# Minibinder variants against succinate--CoA ligase

The target is succinate--CoA ligase from Actinomycetota, possibly a single domain of it.

Target sequence: MDQAERDELTGIYRDARMIAVVGASADPAKAAHQIPLYLQQQGYRIRPVNPRGGELFGEPVATTLSEVAGPVDVVDVFRPAAEAAGIARQAVAIGAKVLWLQLGIADDEARRIAEEAGLTVVMDRCMLAVHRELGLGPLRAAA

Starting binder sequence: REEAMRRMLEEAERLRRRMAGRGEEAAFLGDALFRAAKNLPFIARYPDAQEQFVAMARRFAERSLSGEERERFLRILEELAEAFRQ

The predicted pose of the binder on its target:
């Protein structure tokens, strides 16, 4: 990771407060559970999104991004790449700042859509791993 | 269609300023609405994005606005939704 990329990613974490997690999982063995829990422990407010609804991480689960109760800074995606372009359009429609496709997920159309609308895009990176690599530690002031 | 989007953006900007005086969460919601409204020309190109914006905007009005402020916003939003269907 070069310095320019490190600076950009650091900015994302420092500016973020509210992260919508699309494809959040109740299964504690899944990355889609472990990574949002980690981010919550670091001080970020987690907005889980899953068609099943329910409750995760002490938050109500929205069935779609437009149903998230509150604003969203980062849309963090744990869905197959084939769904990424649609999720990018939803992220634009709700005023998100960042589209983050987790490790193993990349889609050039999703990136084009989000970037054309002015969102920052990260693909094929683990938010937990990047946070630790940057050495950021918890948010100092709670959102 | 273009006039309806312009009116929605103008209303989103006005509400952003008013929401800034209503506490931190309200200010954050107003900012998000404004960011989405600035992207209405892009949103208008995709029916699914249109539906997501209109749904989010209705929830914003229900949860954050009341009285004449809510009614004015919903009127502008309904004109936009109608324009999207044309």
């Amino acid at each position: 990771m070069d310095q320019a990329e490190r600076d950009e990613l650091t900015g994302i974490y420092r500016d973020a407060r509210m992260i919508a997690v699309v494809g959040a999982s109740a299964d504690p063995a899944k990355a889609a559970h472990q990574i949002p829990l980690y981010l919550q422990q670091q001080g970020y407010r987690i907005r889980p999104v899953n068609p099943r609804g329910g409750e995760l991480f002490g938050e109500p689960v929205a069935t779609t991004l437009s149903e998230v109760a509150g604003p969203v800074d980062v849309v963090d995606v744990f869905r197959p790449a084939a769904e990424a372009a649609g999720i990018a359009r939803q992220a634009v429609a709700i005023g998100a700042k960042v589209l983050w496709l987790q490790l193993g997920i990349a889609d050039d159309e999703a990136r084009r859509i989000a970037e054309e609308a002015g969102l920052t895009v990260v693909m094929d990176r683990c938010m937990l791993a990047v946070h630790r690599e940057l050495g950021l530690g918890p948010l100092r002031a709670a959102a | 269609r273009e006039e309806a989007m312009r009116r929605m953006l103008e209303e989103a900007e006005r509400l952003r300023r008013r929401m800034a005086g209503r506490g931190e969460e309200a200010a954050f919601l107003g900012d998000a609405l404004f960011r989405a409204a600035k992207n209405l020309p892009f949103i208008a190109r995709y029916p699914d994005a249109q539906e997501q914006f209109v749904a989010m905007a209705r929830r914003f009005a229900e949860r954050s606005l009341s009285g004449e402020e809510r009614e004015r916003f919903l009127r502008i939003l309904e004109e936009l939704a109608e324009a999207f269907r044309q």

Every structure and binding outcome described here is predicted by computation, and none has been measured.

## Helix 3 and its neighbours

Q: Binder F53, in helix 3, only grazes target A93. How does F53V compare with the starting design, the first incumbent?

A: It ranks worse and is dropped. V53 still grazes target A93, and binder I43 gains contact with target V92. These contacts do not explain the decline, though the aromatic ring may help hold the binder's own helices together.

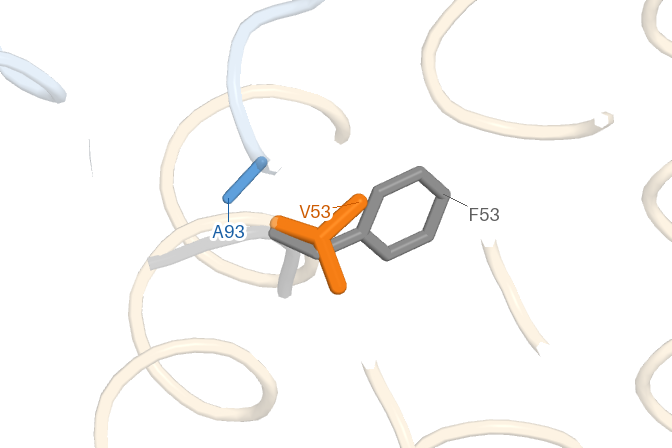
F53V beside target A93, with the old side chain in gray, the new one in orange and the target in blue. In every panel, a dashed line is a polar contact in that particular model; some don't hold up in repeat predictions, and the text doesn't count them.

Q: Binder R59, further along helix 3, lies against target E67. What does R59H do?

A: The predicted effect is negative, so arginine stays. H59 only brushes target S66 and E67, while binder F42 shifts from target E116 to R89. A long, positive side chain probably suits the acidic E67 better than a shorter, mostly neutral histidine.

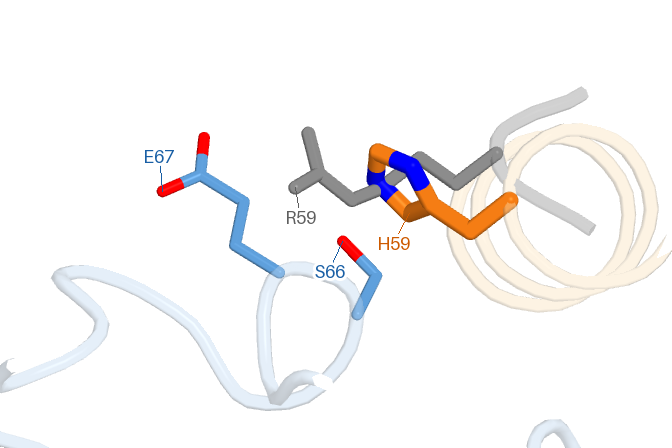
R59H with target S66 and E67.

Q: Binder A32, in helix 2, rests on target P71, and binder A49, in helix 3, lightly touches target R89 and A93. What follows from A32L together with A49Q?

A: This variant is a far poorer predicted binder, and neither mutation is kept. The binder is modelled in a different pose, with L32 against target A106 and D124, and Q49 against target A31. The larger side chains may not fit the original interface, but their effects cannot be separated here.

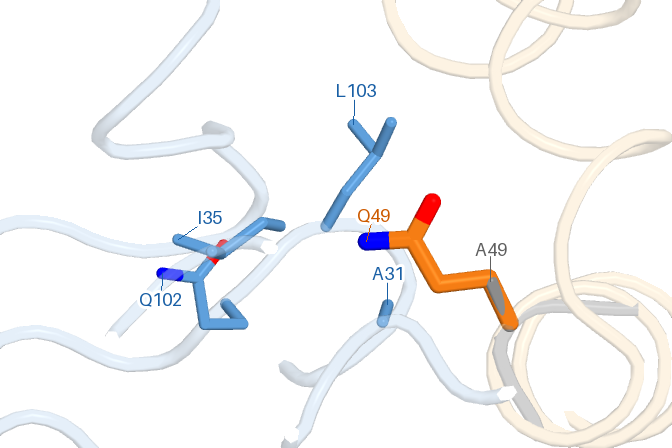
A49Q with target A31, I35, Q102 and L103, with the old binder laid onto the new pose.

Q: Binder D48, at the start of helix 3, lies against target R89 and forms a salt bridge with it. How does D48P fare?

A: It ranks far worse, and the incumbent stands. No reliable placement on the target emerges. Proline removes the negative charge that pairs with the arginine and also restricts the backbone, and either change could contribute.

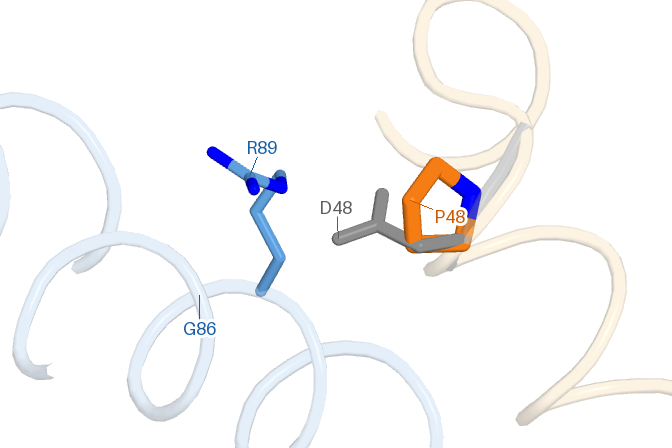
D48P with target G86 and R89, with the variant laid onto the earlier design's pose.

Q: The methyl group of binder A49 just reaches target R89 and A93. What is the effect of A49V alone?

A: The predicted effect is strongly negative, and alanine is retained. The complex can no longer be modelled with confidence. Branched valine may be too wide where the binder approaches the target helix, and it is also less favorable in a helix than alanine.

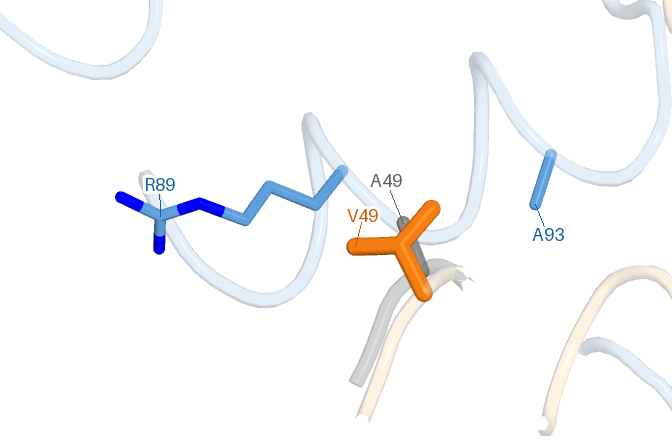
A49V with target R89 and A93.

## Around target I94 and G95

Q: Binder R35, in helix 2, hydrogen-bonds to the backbone of target G95 and lies against that residue and target K97, a like charge. What happens with R35D?

A: The variant ranks far worse and is set aside. D35 makes only faint contact with target G95 and K97, and the hydrogen bond is gone. An acid beside a lysine looks attractive, but the reach and hydrogen-bond donors of arginine appear to matter more than charge matching.

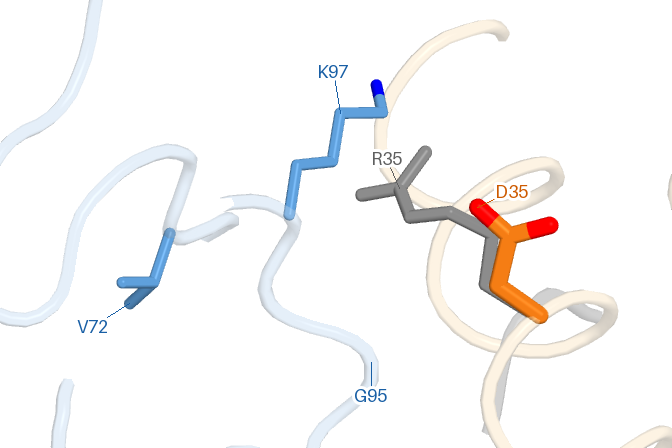
R35D with target V72, G95 and K97.

Q: Binder M56, in helix 3, sits against target I94. Where does M56I rank?

A: Far worse than the incumbent, which keeps its methionine. I56 touches target S66 as well as I94, binder Q52 gains packing against target S66, and binder D48 loses its packing against target R89. These shifts do not readily explain so large a drop. Flexible methionine may fit this spot better than a side chain that branches near the backbone.

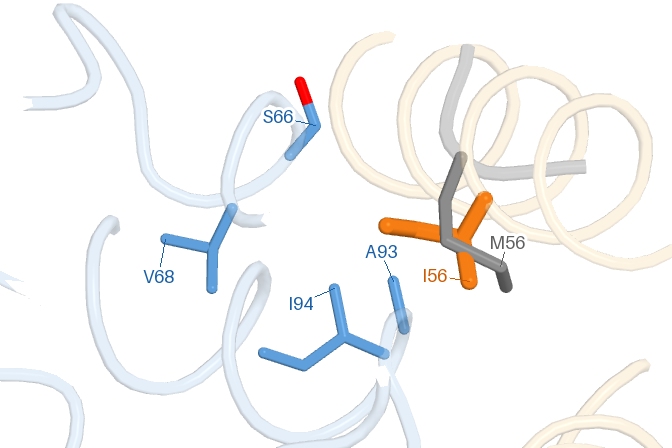
M56I with target S66, V68, A93 and I94.

## Facing target P71, A93 and S66

Q: Binder F28, in helix 2, leans on target P71, while binder A49 grazes target R89 and A93. What comes of pairing F28Y with A49Y?

A: The pair gives a far poorer predicted binder and is discarded. The prediction finds no dependable pose. Crowding at position 49 would agree with the valine result, but the contribution of F28Y is unknown.

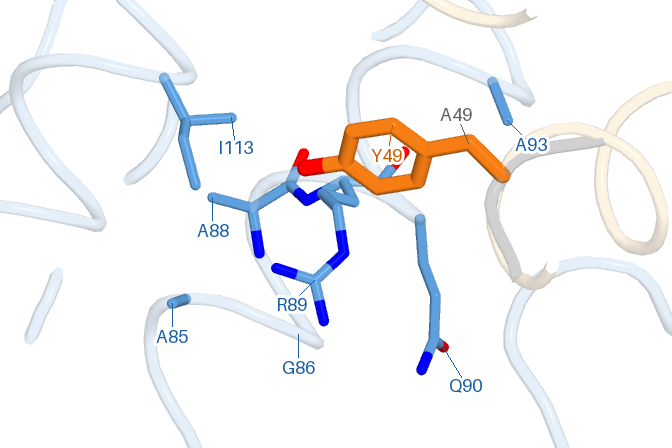
A49Y with nearby target residues including R89, Q90, A93 and I113, with the variant laid onto the earlier design's pose.

Q: A49G removes the binder methyl group that lightly meets target R89 and A93. How does this variant compare?

A: It ranks far worse, so A49 remains. G49 grazes only target A93, while binder I43 gains packing on target V92 and binder Q52 on target S66. Since both glycine and valine do poorly, alanine probably offers the needed mix of small size and helix stability.

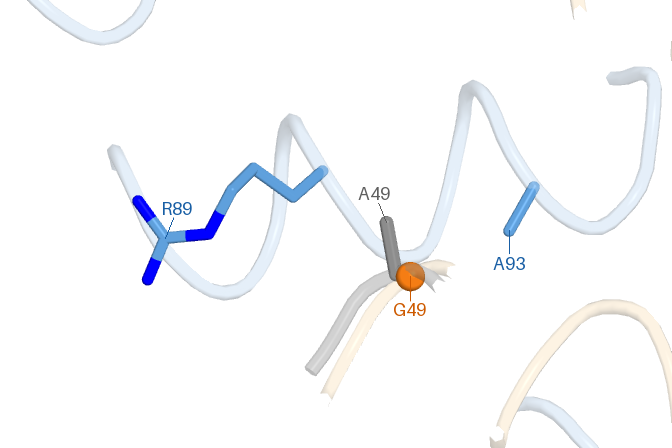
A49G with target R89 and A93.

Q: Binder A55, also in helix 3, makes glancing contact with target S66. What does A55G do?

A: The predicted effect is positive, and this variant becomes the incumbent. G55 still only skims target S66, but other contacts rearrange. Binder Q52 trades a hydrogen bond to the side chain of target S66 for one to target T64, and now packs against S66. Binder F42 moves from target E116 to R89, and binder R45 loses its salt bridge with target E116. Removing the methyl group may let helix 3 settle differently against the target.

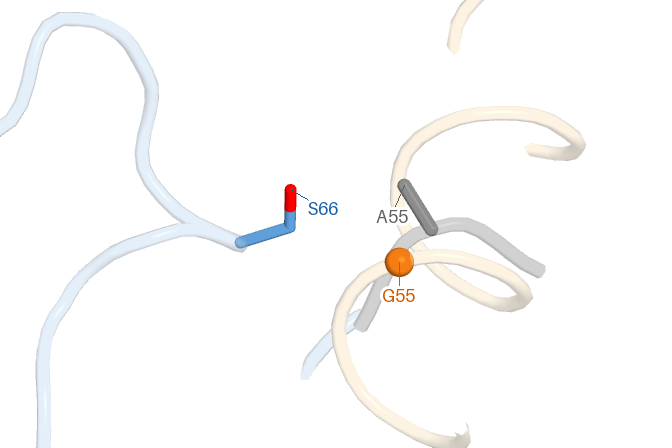
A55G with target S66.

## Helix 2 and the middle of the interface

Q: With A55G in place, binder A36 in helix 2 lightly touches target V92, A93, I94 and G95. How does A36F rank?

A: It ranks far worse and is not carried forward. The binder has no well-defined position on the target. A36 faces the end of a target helix, where there is probably no room for an aromatic ring.

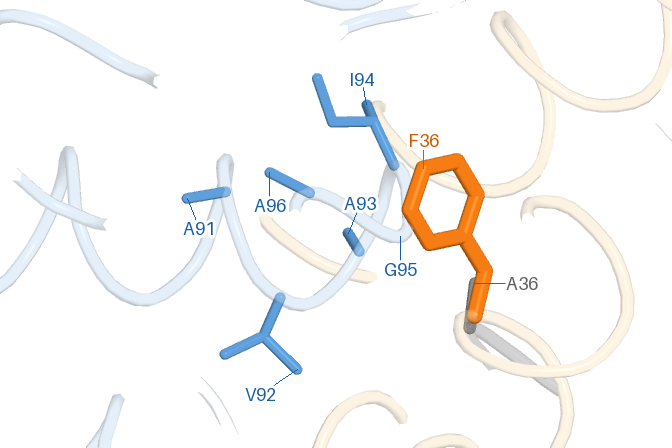
A36F with target A91 through A96, with the variant laid onto the earlier design's pose.

Q: What about A36L, at the same binder alanine beside target V92 through G95?

A: This too is a far poorer predicted binder, and alanine stays. Again no trustworthy pose is found. Together, the two variants suggest that the light contacts of A36 mark a tight approach with little space to fill.

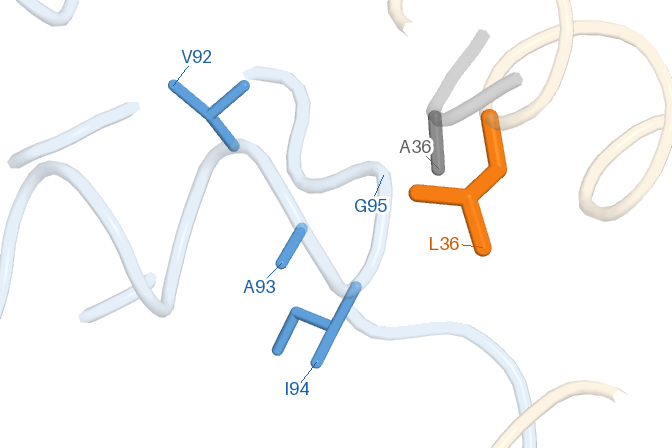
A36L with target V92, A93, I94 and G95.

Q: Early in helix 2, binder E25 has no consistent contact with the target, and binder L29 rests on target G70 and P71. What is the result of E25G with L29S?

A: The variant ranks better, and both mutations join A55G in the incumbent. Neither G25 nor S29 holds a lasting contact with the target, so the contacts do not explain the gain. This end of the helix may sit more comfortably beside the target loop, but neither mutation can be credited alone.

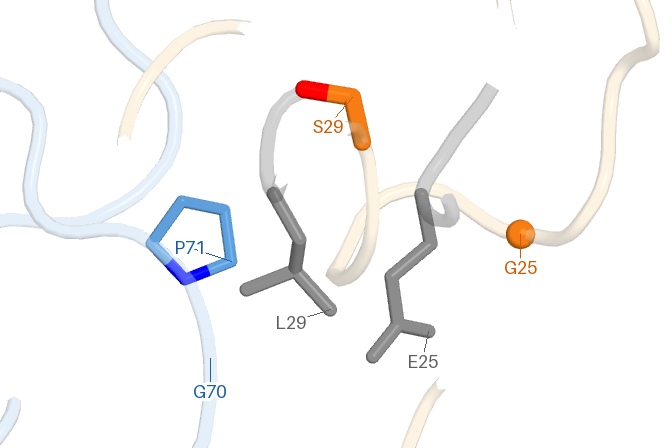
L29S and E25G with target G70 and P71.

Q: Binder F42, in helix 2, lies against target R89, V92 and I113. Binder Q52, in helix 3, hydrogen-bonds to target T64 and the S66 backbone, and packs against target S66 and Q90. How does F42I with Q52V fare?

A: The ranking is essentially unchanged, and the incumbent is kept. I42 meets target E116 and A117, and V52 meets target S66, Q90 and A93. Binder S29 and I43 gain contact with target P71 and V92 respectively, and binder R45 regains its salt bridge with target E116. The new contacts may offset the lost hydrogen bonds, though one mutation could be masking the other.

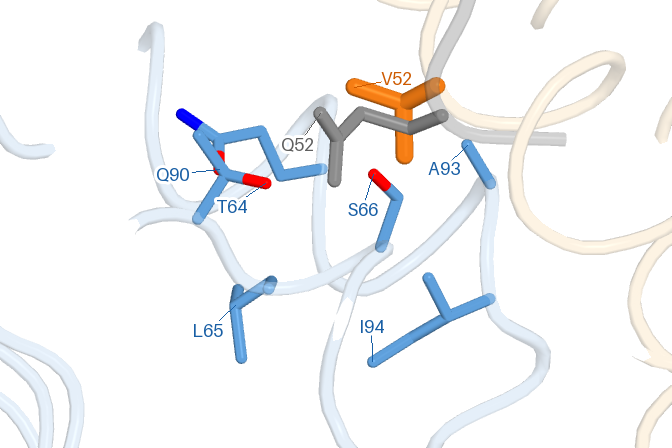
Q52V with target T64, L65, S66, Q90, A93 and I94.

## The charged edges of the site

Q: In the incumbent, binder F28 only brushes target G70 and P71. What does F28R bring?

A: It gives a better predicted binder, which becomes the incumbent. R28 forms a salt bridge with target D73, hydrogen-bonds to the backbone of target D15, and lies against target R17 and P71. These interactions apparently outweigh the nearby positive charges of target R17 and K97.

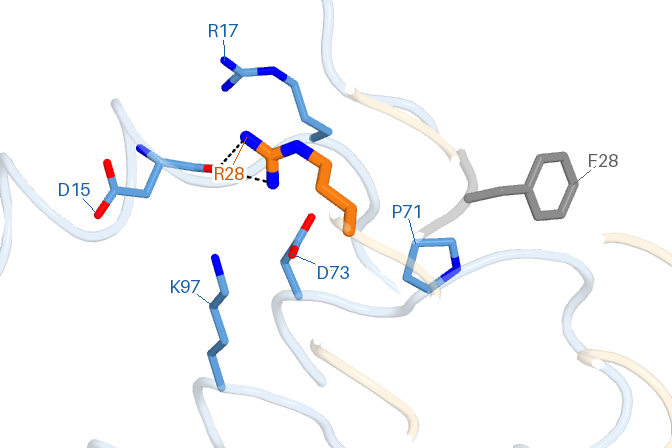
F28R with target D15, R17, P71, D73 and K97, with the old binder laid onto the new pose.

Q: Binder D48 still forms its salt bridge with target R89. What is the effect of D48T?

A: The predicted effect is strongly negative, and aspartate is retained. No binding pose is predicted with confidence. Threonine lacks the backbone constraint of proline yet also does badly, which points to the lost carboxylate as the likely shared cause.

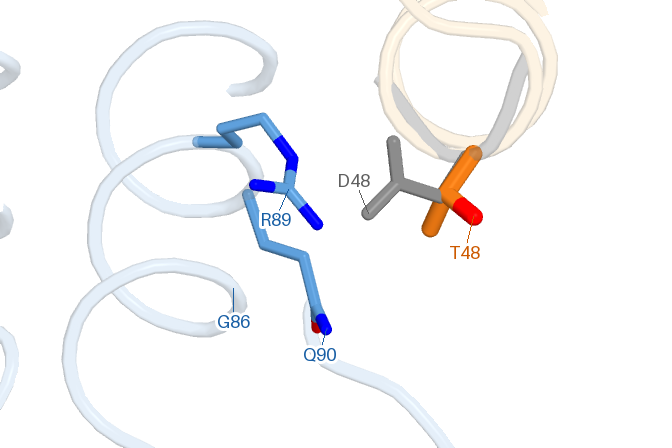
D48T with target G86, R89 and Q90, with the variant laid onto the earlier design's pose.

Q: Binder R35 donates a hydrogen bond to the backbone of target G95 and lies alongside target K97. Where does R35K rank?

A: About level with the incumbent, so arginine stays. K35 lies against target G95, A96 and L119 and hydrogen-bonds to the backbone of target G118, while binder R28 gains a salt bridge with target D15. Set beside the aspartate result, this suggests that the position needs a long, positive side chain able to reach a backbone carbonyl.

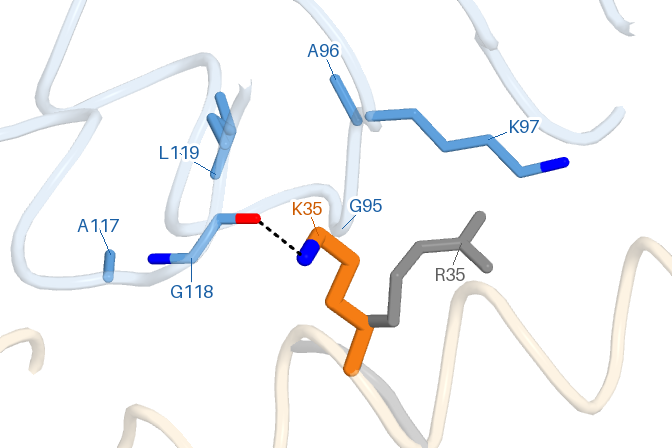
R35K with target G95, A96, K97, A117, G118 and L119.

## The whole interface

The best design carries E25G, F28R, L29S and A55G. It ranks far better than the start, and its interface is predicted with confidence.

Final binder sequence: REEAMRRMLEEAERLRRRMAGRGEGAARSGDALFRAAKNLPFIARYPDAQEQFVGMARRFAERSLSGEERERFLRILEELAEAFRQ

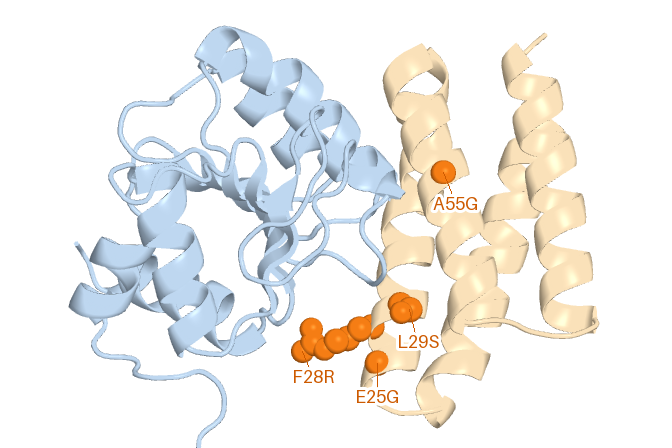
The final complex, with the target in pale blue, the binder in pale orange and the side chains that differ from the start as orange spheres.

The predictions favor a binder that lays helices 2 and 3 over the target surface around V92, A93 and I94. In the model, binder N39, F42, I43 and M56 cover this patch, with methionine much preferred to isoleucine at 56. Alanine is favored at binder positions 36 and 49, where the chains appear to approach closely, and glycine at 55, beside target S66.

Around this centre, the predictions favor charged side chains that reach specific partners: aspartate at binder 48 for target R89, arginine at binder 28 for target D73 and the D15 backbone, arginine at binder 59 beside target E67, and arginine or lysine at binder 35 for the target backbone at G95 or G118. Binder G25 and S29 are favored as a pair, while isoleucine at 42 with valine at 52 is tolerated.

The binder changes to avoid, by these predictions, are added bulk at 36 or 49, glycine at 49, loss of the acid at 48, a short acid at 35, histidine at 59, and valine in place of F53, even though that ring hardly meets the target.